# Side-chain replacements in a minibinder against a Clostridium glyoxalase

The target is a glyoxalase from an unclassified Clostridium, possibly a single domain of it.

Target sequence: MKLRNVLIVVKDIEQSKKYYHDLFGLEMLLDNGENMILSEGLVLQEEECWKDFLQGDVLPRNNHSELYFEEAEIERFVDKLERLYPETEYVNPLTTHSWGQKVIRFYDLDGNLIEVGTPA

Starting minibinder, 91 residues: QPQYSEAYLLRRMAELRAQILAKAEAYARTGDERLMRQIKALHAEFRDLMKEWAAQQGISKGKTSMMLLHEQRVIVNIMTSEEYREAERQQ

In silico complex, binder last:
Amino acid sequence: MKLRNVLIVVKDIEQSKKYYHDLFGLEMLLDNGENMILSEGLVLQEEECWKDFLQGDVLPRNNHSELYFEEAEIERFVDKLERLYPETEYVNPLTTHSWGQKVIRFYDLDGNLIEVGTPA
Amino acid sequence: QPQYSEAYLLRRMAELRAQILAKAEAYARTGDERLMRQIKALHAEFRDLMKEWAAQQGISKGKTSMMLLHEQRVIVNIMTSEEYREAERQQ
């Protein structure tokens, strides 16, 4: 068994494509309009089609999962994040754990939780 | 715009799918970015035909998007397959 995809729900596929490319360098592989597979197995799913398929609601900022990205140059990443997306809602600012790892947590454009941390 | 028959849509989608999968296999072996561009173009046509067919069948937009995601997963799994790259290196 392999974990092939993680699907996140977004209001605007093209905005989210740009967001994940700008911040994490993810590339679009295939585009269905209402969903899109990016590199690293991330799927962007348009919210209204998702609600229609599930016959249910989407709950932003529910904190039931997080995407984790690894970045050695995390200070440079934070500078980029603040420059490109100054309206970002942070869960915690750039923080150094007692073991030395640096981490930051924030929401994407749609309230999906992201953590970025140094390799070690 | 003229309506396409279901028979035409199914046949054309099958033809496109076969081409996409063959090119996805070739892309997995070679990494040739021209194949990636060809796959994207063929997939865009396939996607549009599937949406037309699904609309003719009364299939919801939500369900149609999941059917398309399934096809996309098949394509991407082939394009990124280590099995094809490994088999090519052993030949």

The target's site includes hydrophobic strand residues L29, L30, I37 and V43, a polar stretch from D31 to N35, loop residues R4 and N5, and a helix bearing C49, W50 and F53. Binder helices 2 and 3 face this surface.

All structures and binding effects here are computed predictions, not experimental results. Each variant is made from, and compared with, the best design so far, called the parent sequence.

## K40Q and R73Q

Binder K40, in helix 2, hydrogen-bonds to the backbone of target M28, and R73, in helix 3, to target N5. Against the parent sequence, the two glutamines are predicted to make a better binder.

Q40 bonds to the backbones of both target M28 and L29, while Q73 keeps its bond and rests against target R4. Removing positive charge near that arginine may help, though either replacement could be responsible. Both are carried forward.

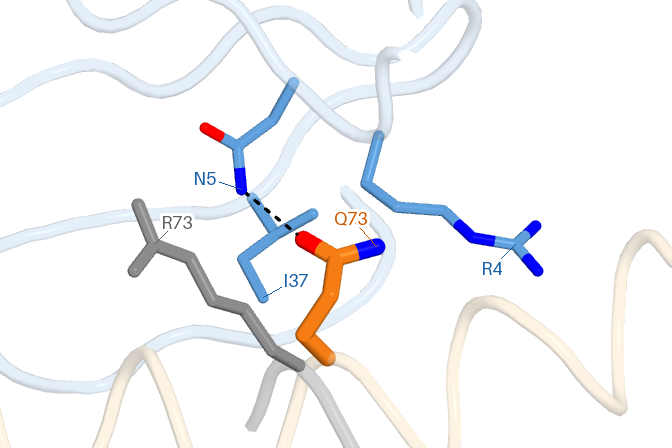
R73Q beside target R4, N5 and I37, with the old side chain gray, the new one orange and target residues blue. Only one of the repeated predictions is pictured each time, with dashes for its possible hydrogen bonds; only those that persist from model to model count as bonds in the text.

## E33Q

Binder E33, in helix 2, has no lasting contact with the target. E33Q seems to leave predicted affinity intact. The glutamine finds no partner either, which probably explains the indifference, and E33 stays.

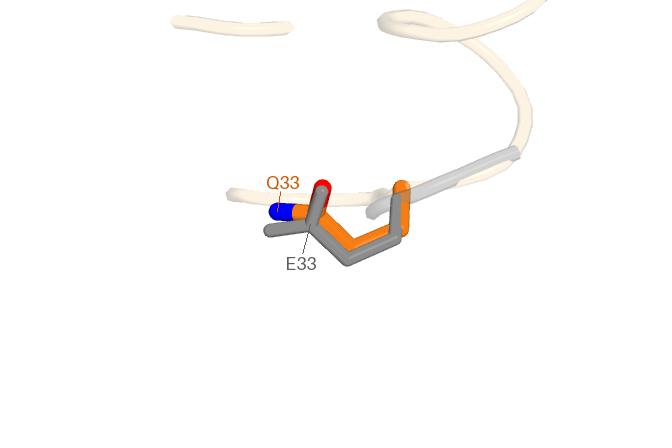
E33Q, with no target residue near enough to draw.

## Q3S and N77D

Binder Q3 lies in a loop without steady target contact, while N77, in helix 3, leans on target R4. In this variant, modelled binding is enhanced.

D77 forms a salt bridge with target R4, S3 remains unengaged, and binder Q72 loosens from target L30. The charge pair is the likelier cause, although it is not tested alone. Both replacements join the parent sequence.

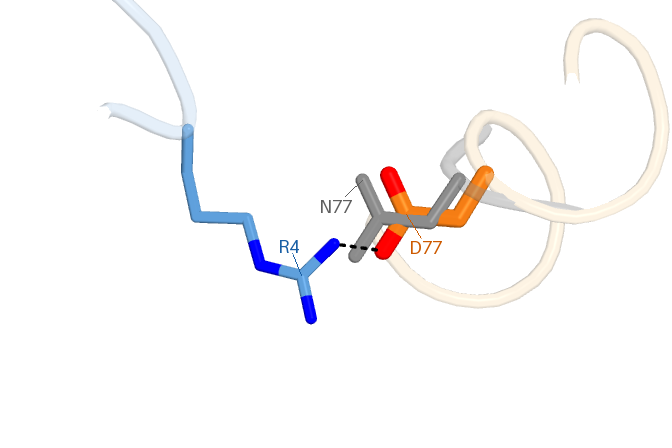
N77D beside target R4.

## L68S and M79Y

In helix 3, binder L68 lies against target N32, and M79 grazes target L29. Checked in silico, the pair looks like a severe downgrade. The variant cannot be placed reliably on the target, so contacts offer no explanation. It is dropped.

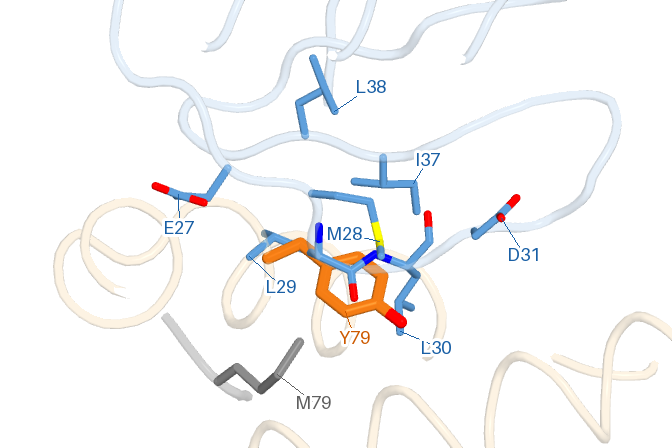
M79Y, laid onto the parent's pose, with target E27 to D31, I37 and L38.

## L68M and V76I

Binder L68 touches target N32, and V76 covers target L29, L30 and I37. These conservative replacements are predicted to leave a poorer binder than the parent. Both new side chains keep the same partners, so the contacts do not explain the loss. Neither is kept.

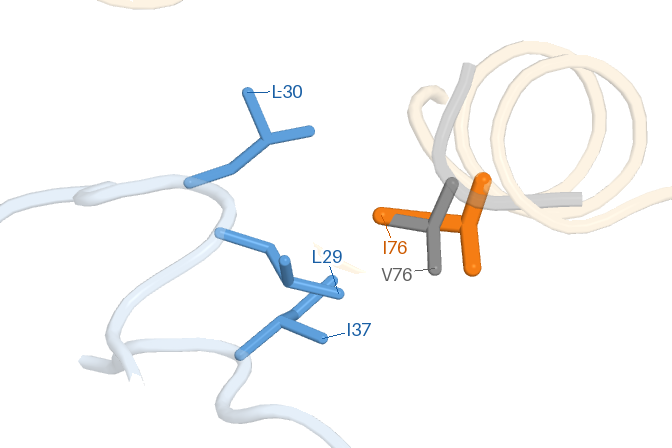
V76I with target L29, L30 and I37.

## E15Q and D77N

Binder E15, in helix 1, has no steady target partner, while D77 pairs with target R4. Together, the replacements seem to diminish computed affinity.

N77 still touches the arginine but loses the salt bridge, and Q15 makes no lasting contact. This strengthens the inference that the charge at position 77 matters. The parent stands.

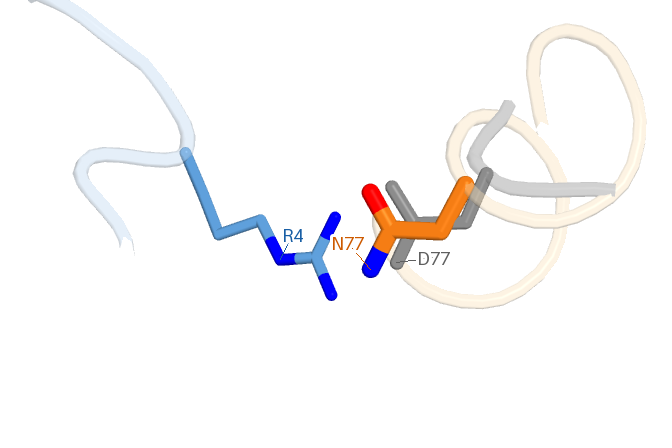
D77N beside target R4.

## R47Y and M66L

Binder R47, in helix 2, holds target D31 through a backbone hydrogen bond and a salt bridge, and touches target N32. Binder M66 nestles against target W50 and F53. This variant's predicted binding is diminished.

Y47 lies against target D31 and N32 without the polar bonds, and L66 reaches only target F53. Binder H43 also loses its bond to target N32. Either replacement could be costly, and both are discarded.

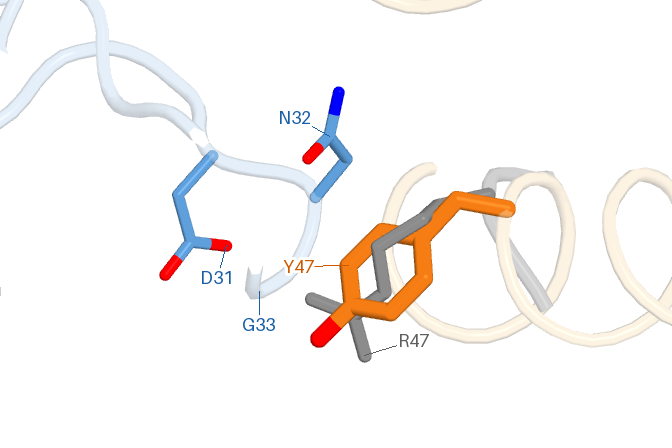
R47Y with target D31, N32 and G33.

## M36R and R47K

Binder M36, in helix 2, brushes target L29, while R47 grips target D31. In silico, the variant looks like a downgrade.

R36 gains a bond to the backbone of target M28, but K47 retains only the contact with target N32. Lysine may lack the reach and bonding geometry of arginine, although R36 could share the blame. The parent is unchanged.

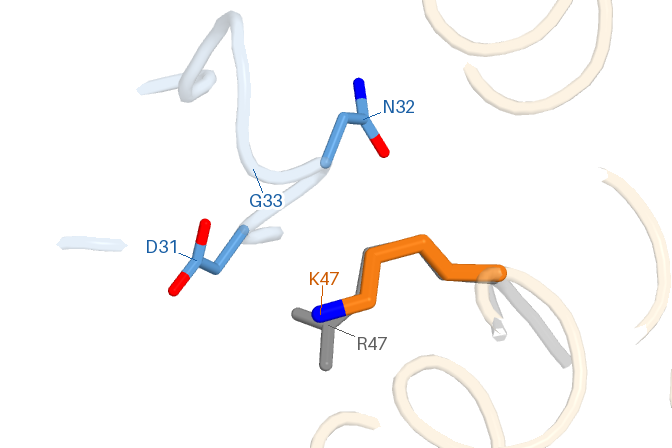
R47K with target D31, N32 and G33.

## S65T

Binder S65, in helix 3, hydrogen-bonds through its backbone to target N35. Relative to the parent, S65T is predicted to give a poorer binder.

T65 keeps that bond and also presses against target E34, N35 and C49. More contact need not mean a better fit: the branched side chain may crowd this spot, and it suits helices poorly. Serine stays.

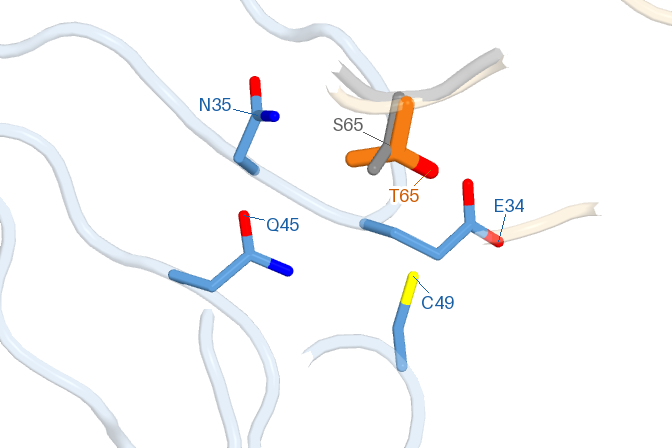
S65T with target E34, N35, Q45 and C49.

## R47F and L69Q

Binder R47 bonds to target D31, and L69 sits on target I37 and V43. The pair seems to cut modelled affinity sharply.

F47 lies against target N32 and G33 without bonding, and Q69 touches target N35 and V43 but leaves I37. Binder K51 loses its salt bridge to target E34, and S65 its bond to target N35. Broken polar links and an amide on a hydrophobic patch plausibly both contribute. The variant is set aside.

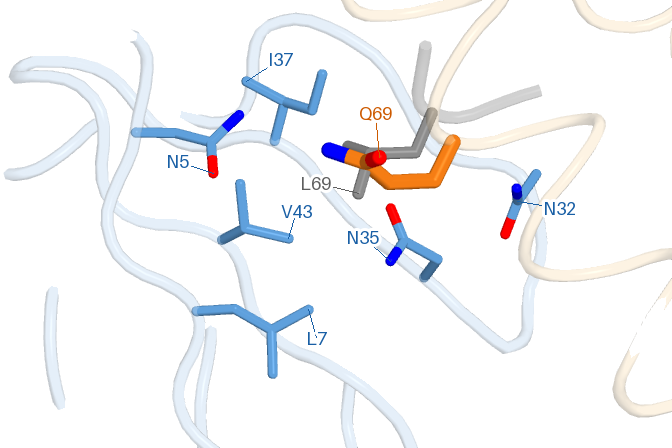
L69Q with target N5, L7, N32, N35, I37 and V43.

## K61G and G62L

In helix 3, binder K61 rests on target E34, and G62 skims target C49 and F53. Here, predicted binding is greatly diminished.

G61 hardly reaches target E34, while L62 meets target C49, D52 and F53. The leucine may be too bulky beside the target's helix, or the lysine may be missed. Neither replacement is retained.

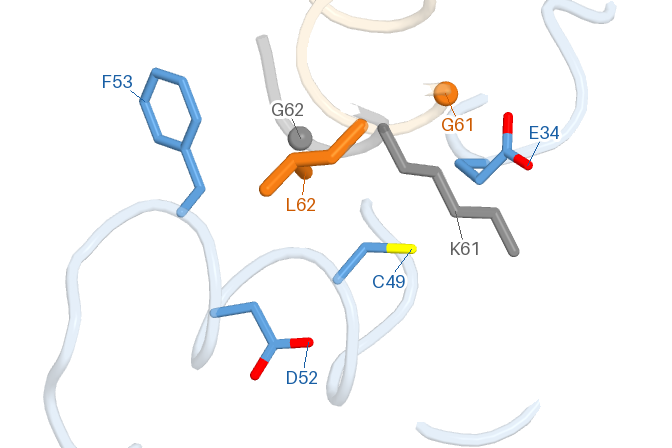
G62L and K61G with target E34, C49, D52 and F53.

## H43Y and Q72F

Binder H43, in helix 2, touches target L30 and bonds to target N32 and the D31 backbone. Binder Q72, in helix 3, only grazes target L30. By computation, this looks like a major downgrade.

Y43 keeps the other contacts but loses the backbone bond, F72 gains nothing, and binder R47 loses its salt bridge. The larger rings may not fit here. The parent remains.

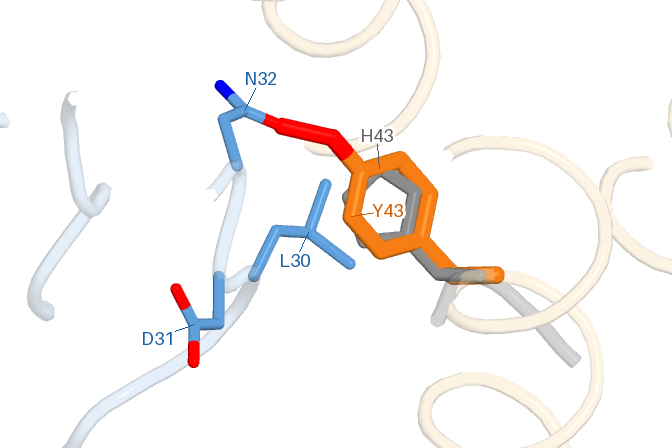
H43Y with target L30, D31 and N32.

## H43N

Binder H43, which contacts target L30, D31 and N32, is now replaced alone. H43N is predicted to leave binding essentially unchanged.

N43 reproduces the histidine's contacts, suggesting that a compact polar group suffices. Binder R47 again loses its salt bridge, while helix 3 gains contacts. H43 stays in the parent.

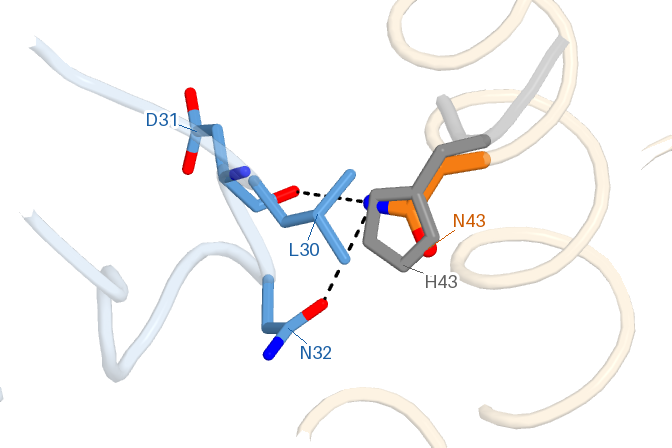
H43N with target L30, D31 and N32.

## Q72A

Binder Q72 makes only glancing contact with target L30. Q72A seems to enhance predicted affinity.

A72 settles onto target L30 and I37. The backbone of binder L68 now bonds to target N32, and L69 touches target N35, although target D31 loses its bond to binder H43 and its salt bridge to R47. A small, helix-favoring side chain probably lets helix 3 sit more snugly. Q72A is carried forward.

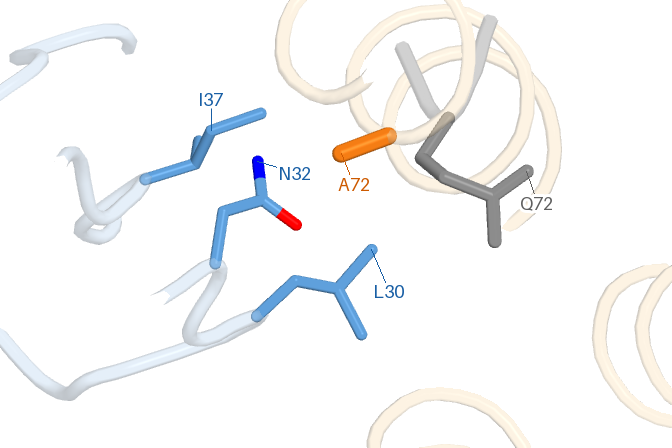
Q72A with target L30, N32 and I37.

## L68N

Binder L68 both lies against target N32 and bonds to it through the backbone. With L68N, modelled binding falls steeply.

N68 keeps the bond but loses the packing, and binder Q40, K51 and Q73 also lose contacts. Leucine may brace the wider interface, whereas asparagine is shorter and a poor helix former. Leucine is retained.

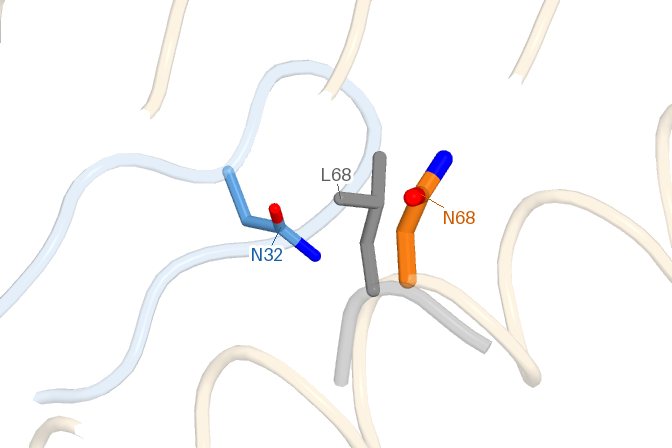
L68N beside target N32.

## S65N and L68E

The backbones of binder S65 and L68 bond to target N35 and N32, respectively. Checked in silico, this variant looks like a downgrade.

N65 adds hydrogen bonds to target N35 and Q45 and touches C49. E68 keeps the leucine's contacts but brings negative charge near target E34. Repulsion there, or crowding at position 65, may outweigh the new bonds. Both replacements are dropped.

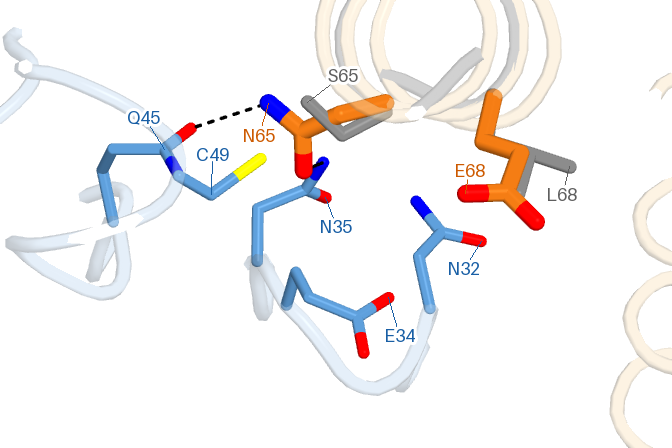
S65N and L68E with target N32, E34, N35, Q45 and C49.

## S65Y and A72L

Binder S65 bonds to target N35, and A72 sits on target L30 and I37. Against the parent, these replacements are predicted to leave a far poorer binder.

Y65 spreads over target N32, E34 and C49, and L72 keeps the alanine's partners. Binder Q40 and K51 lose polar links, suggesting that the added bulk displaces helix 2. The parent stands.

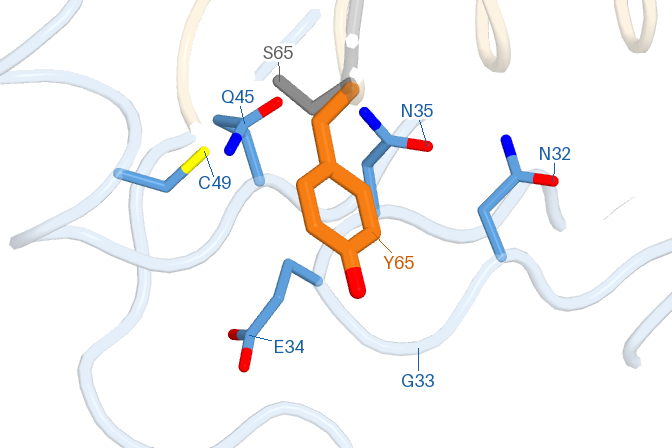
S65Y with target N32 to N35, Q45 and C49.

## K61R and S65A

Binder K61 now forms a salt bridge with target E34, while S65 bonds to target N35. In this variant, predicted binding is preserved.

A65 keeps the backbone bond, and R61 merely brushes target E34 and C49. Neither the serine hydroxyl nor this salt bridge appears essential. With no clear gain, the variant is not adopted.

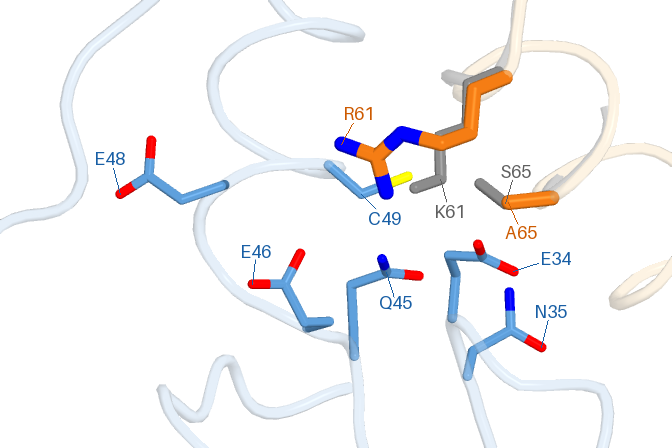
S65A and K61R with target E34, N35, Q45, E46, E48 and C49.

## The resulting design

The best design carries Q3S, K40Q, Q72A, R73Q and N77D. It is predicted to bind far better than the start, with a confidently modelled interface.

Final sequence: QPSYSEAYLLRRMAELRAQILAKAEAYARTGDERLMRQIQALHAEFRDLMKEWAAQQGISKGKTSMMLLHEAQVIVDIMTSEEYREAERQQ

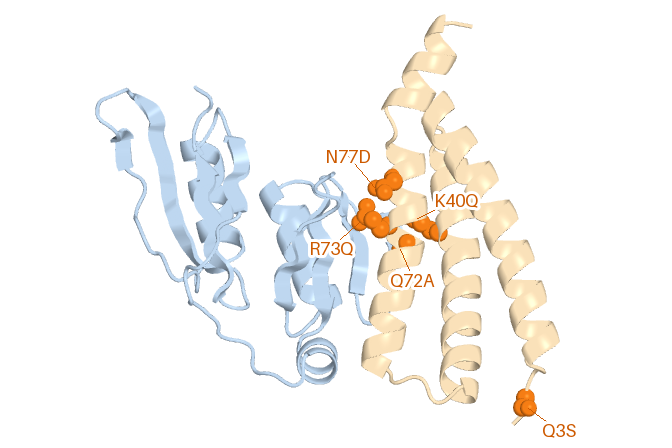
The final complex, with the target pale blue, the binder pale orange and the replaced side chains as orange spheres.

## What this target wants from a binder

On helix 3, the predictions favor a hydrophobic face: L69, a small A72, I75 and V76 over the target's strands, M66 against target W50 and F53, and L68 beside target N32. Position 65 does best with serine or alanine. Near target R4, the favored designs have a neutral Q73 and an acidic D77.

On helix 2, they favor polar side chains that can bond to the target's backbone: Q40, histidine or asparagine at 43, R47 and K51.

The predictions argue directly against threonine at 65 and asparagine at 68. Paired replacements also caution, less conclusively, against bulk at 43, 62, 65 and 72, a polar residue at 69, an acid near target E34, and giving up R47.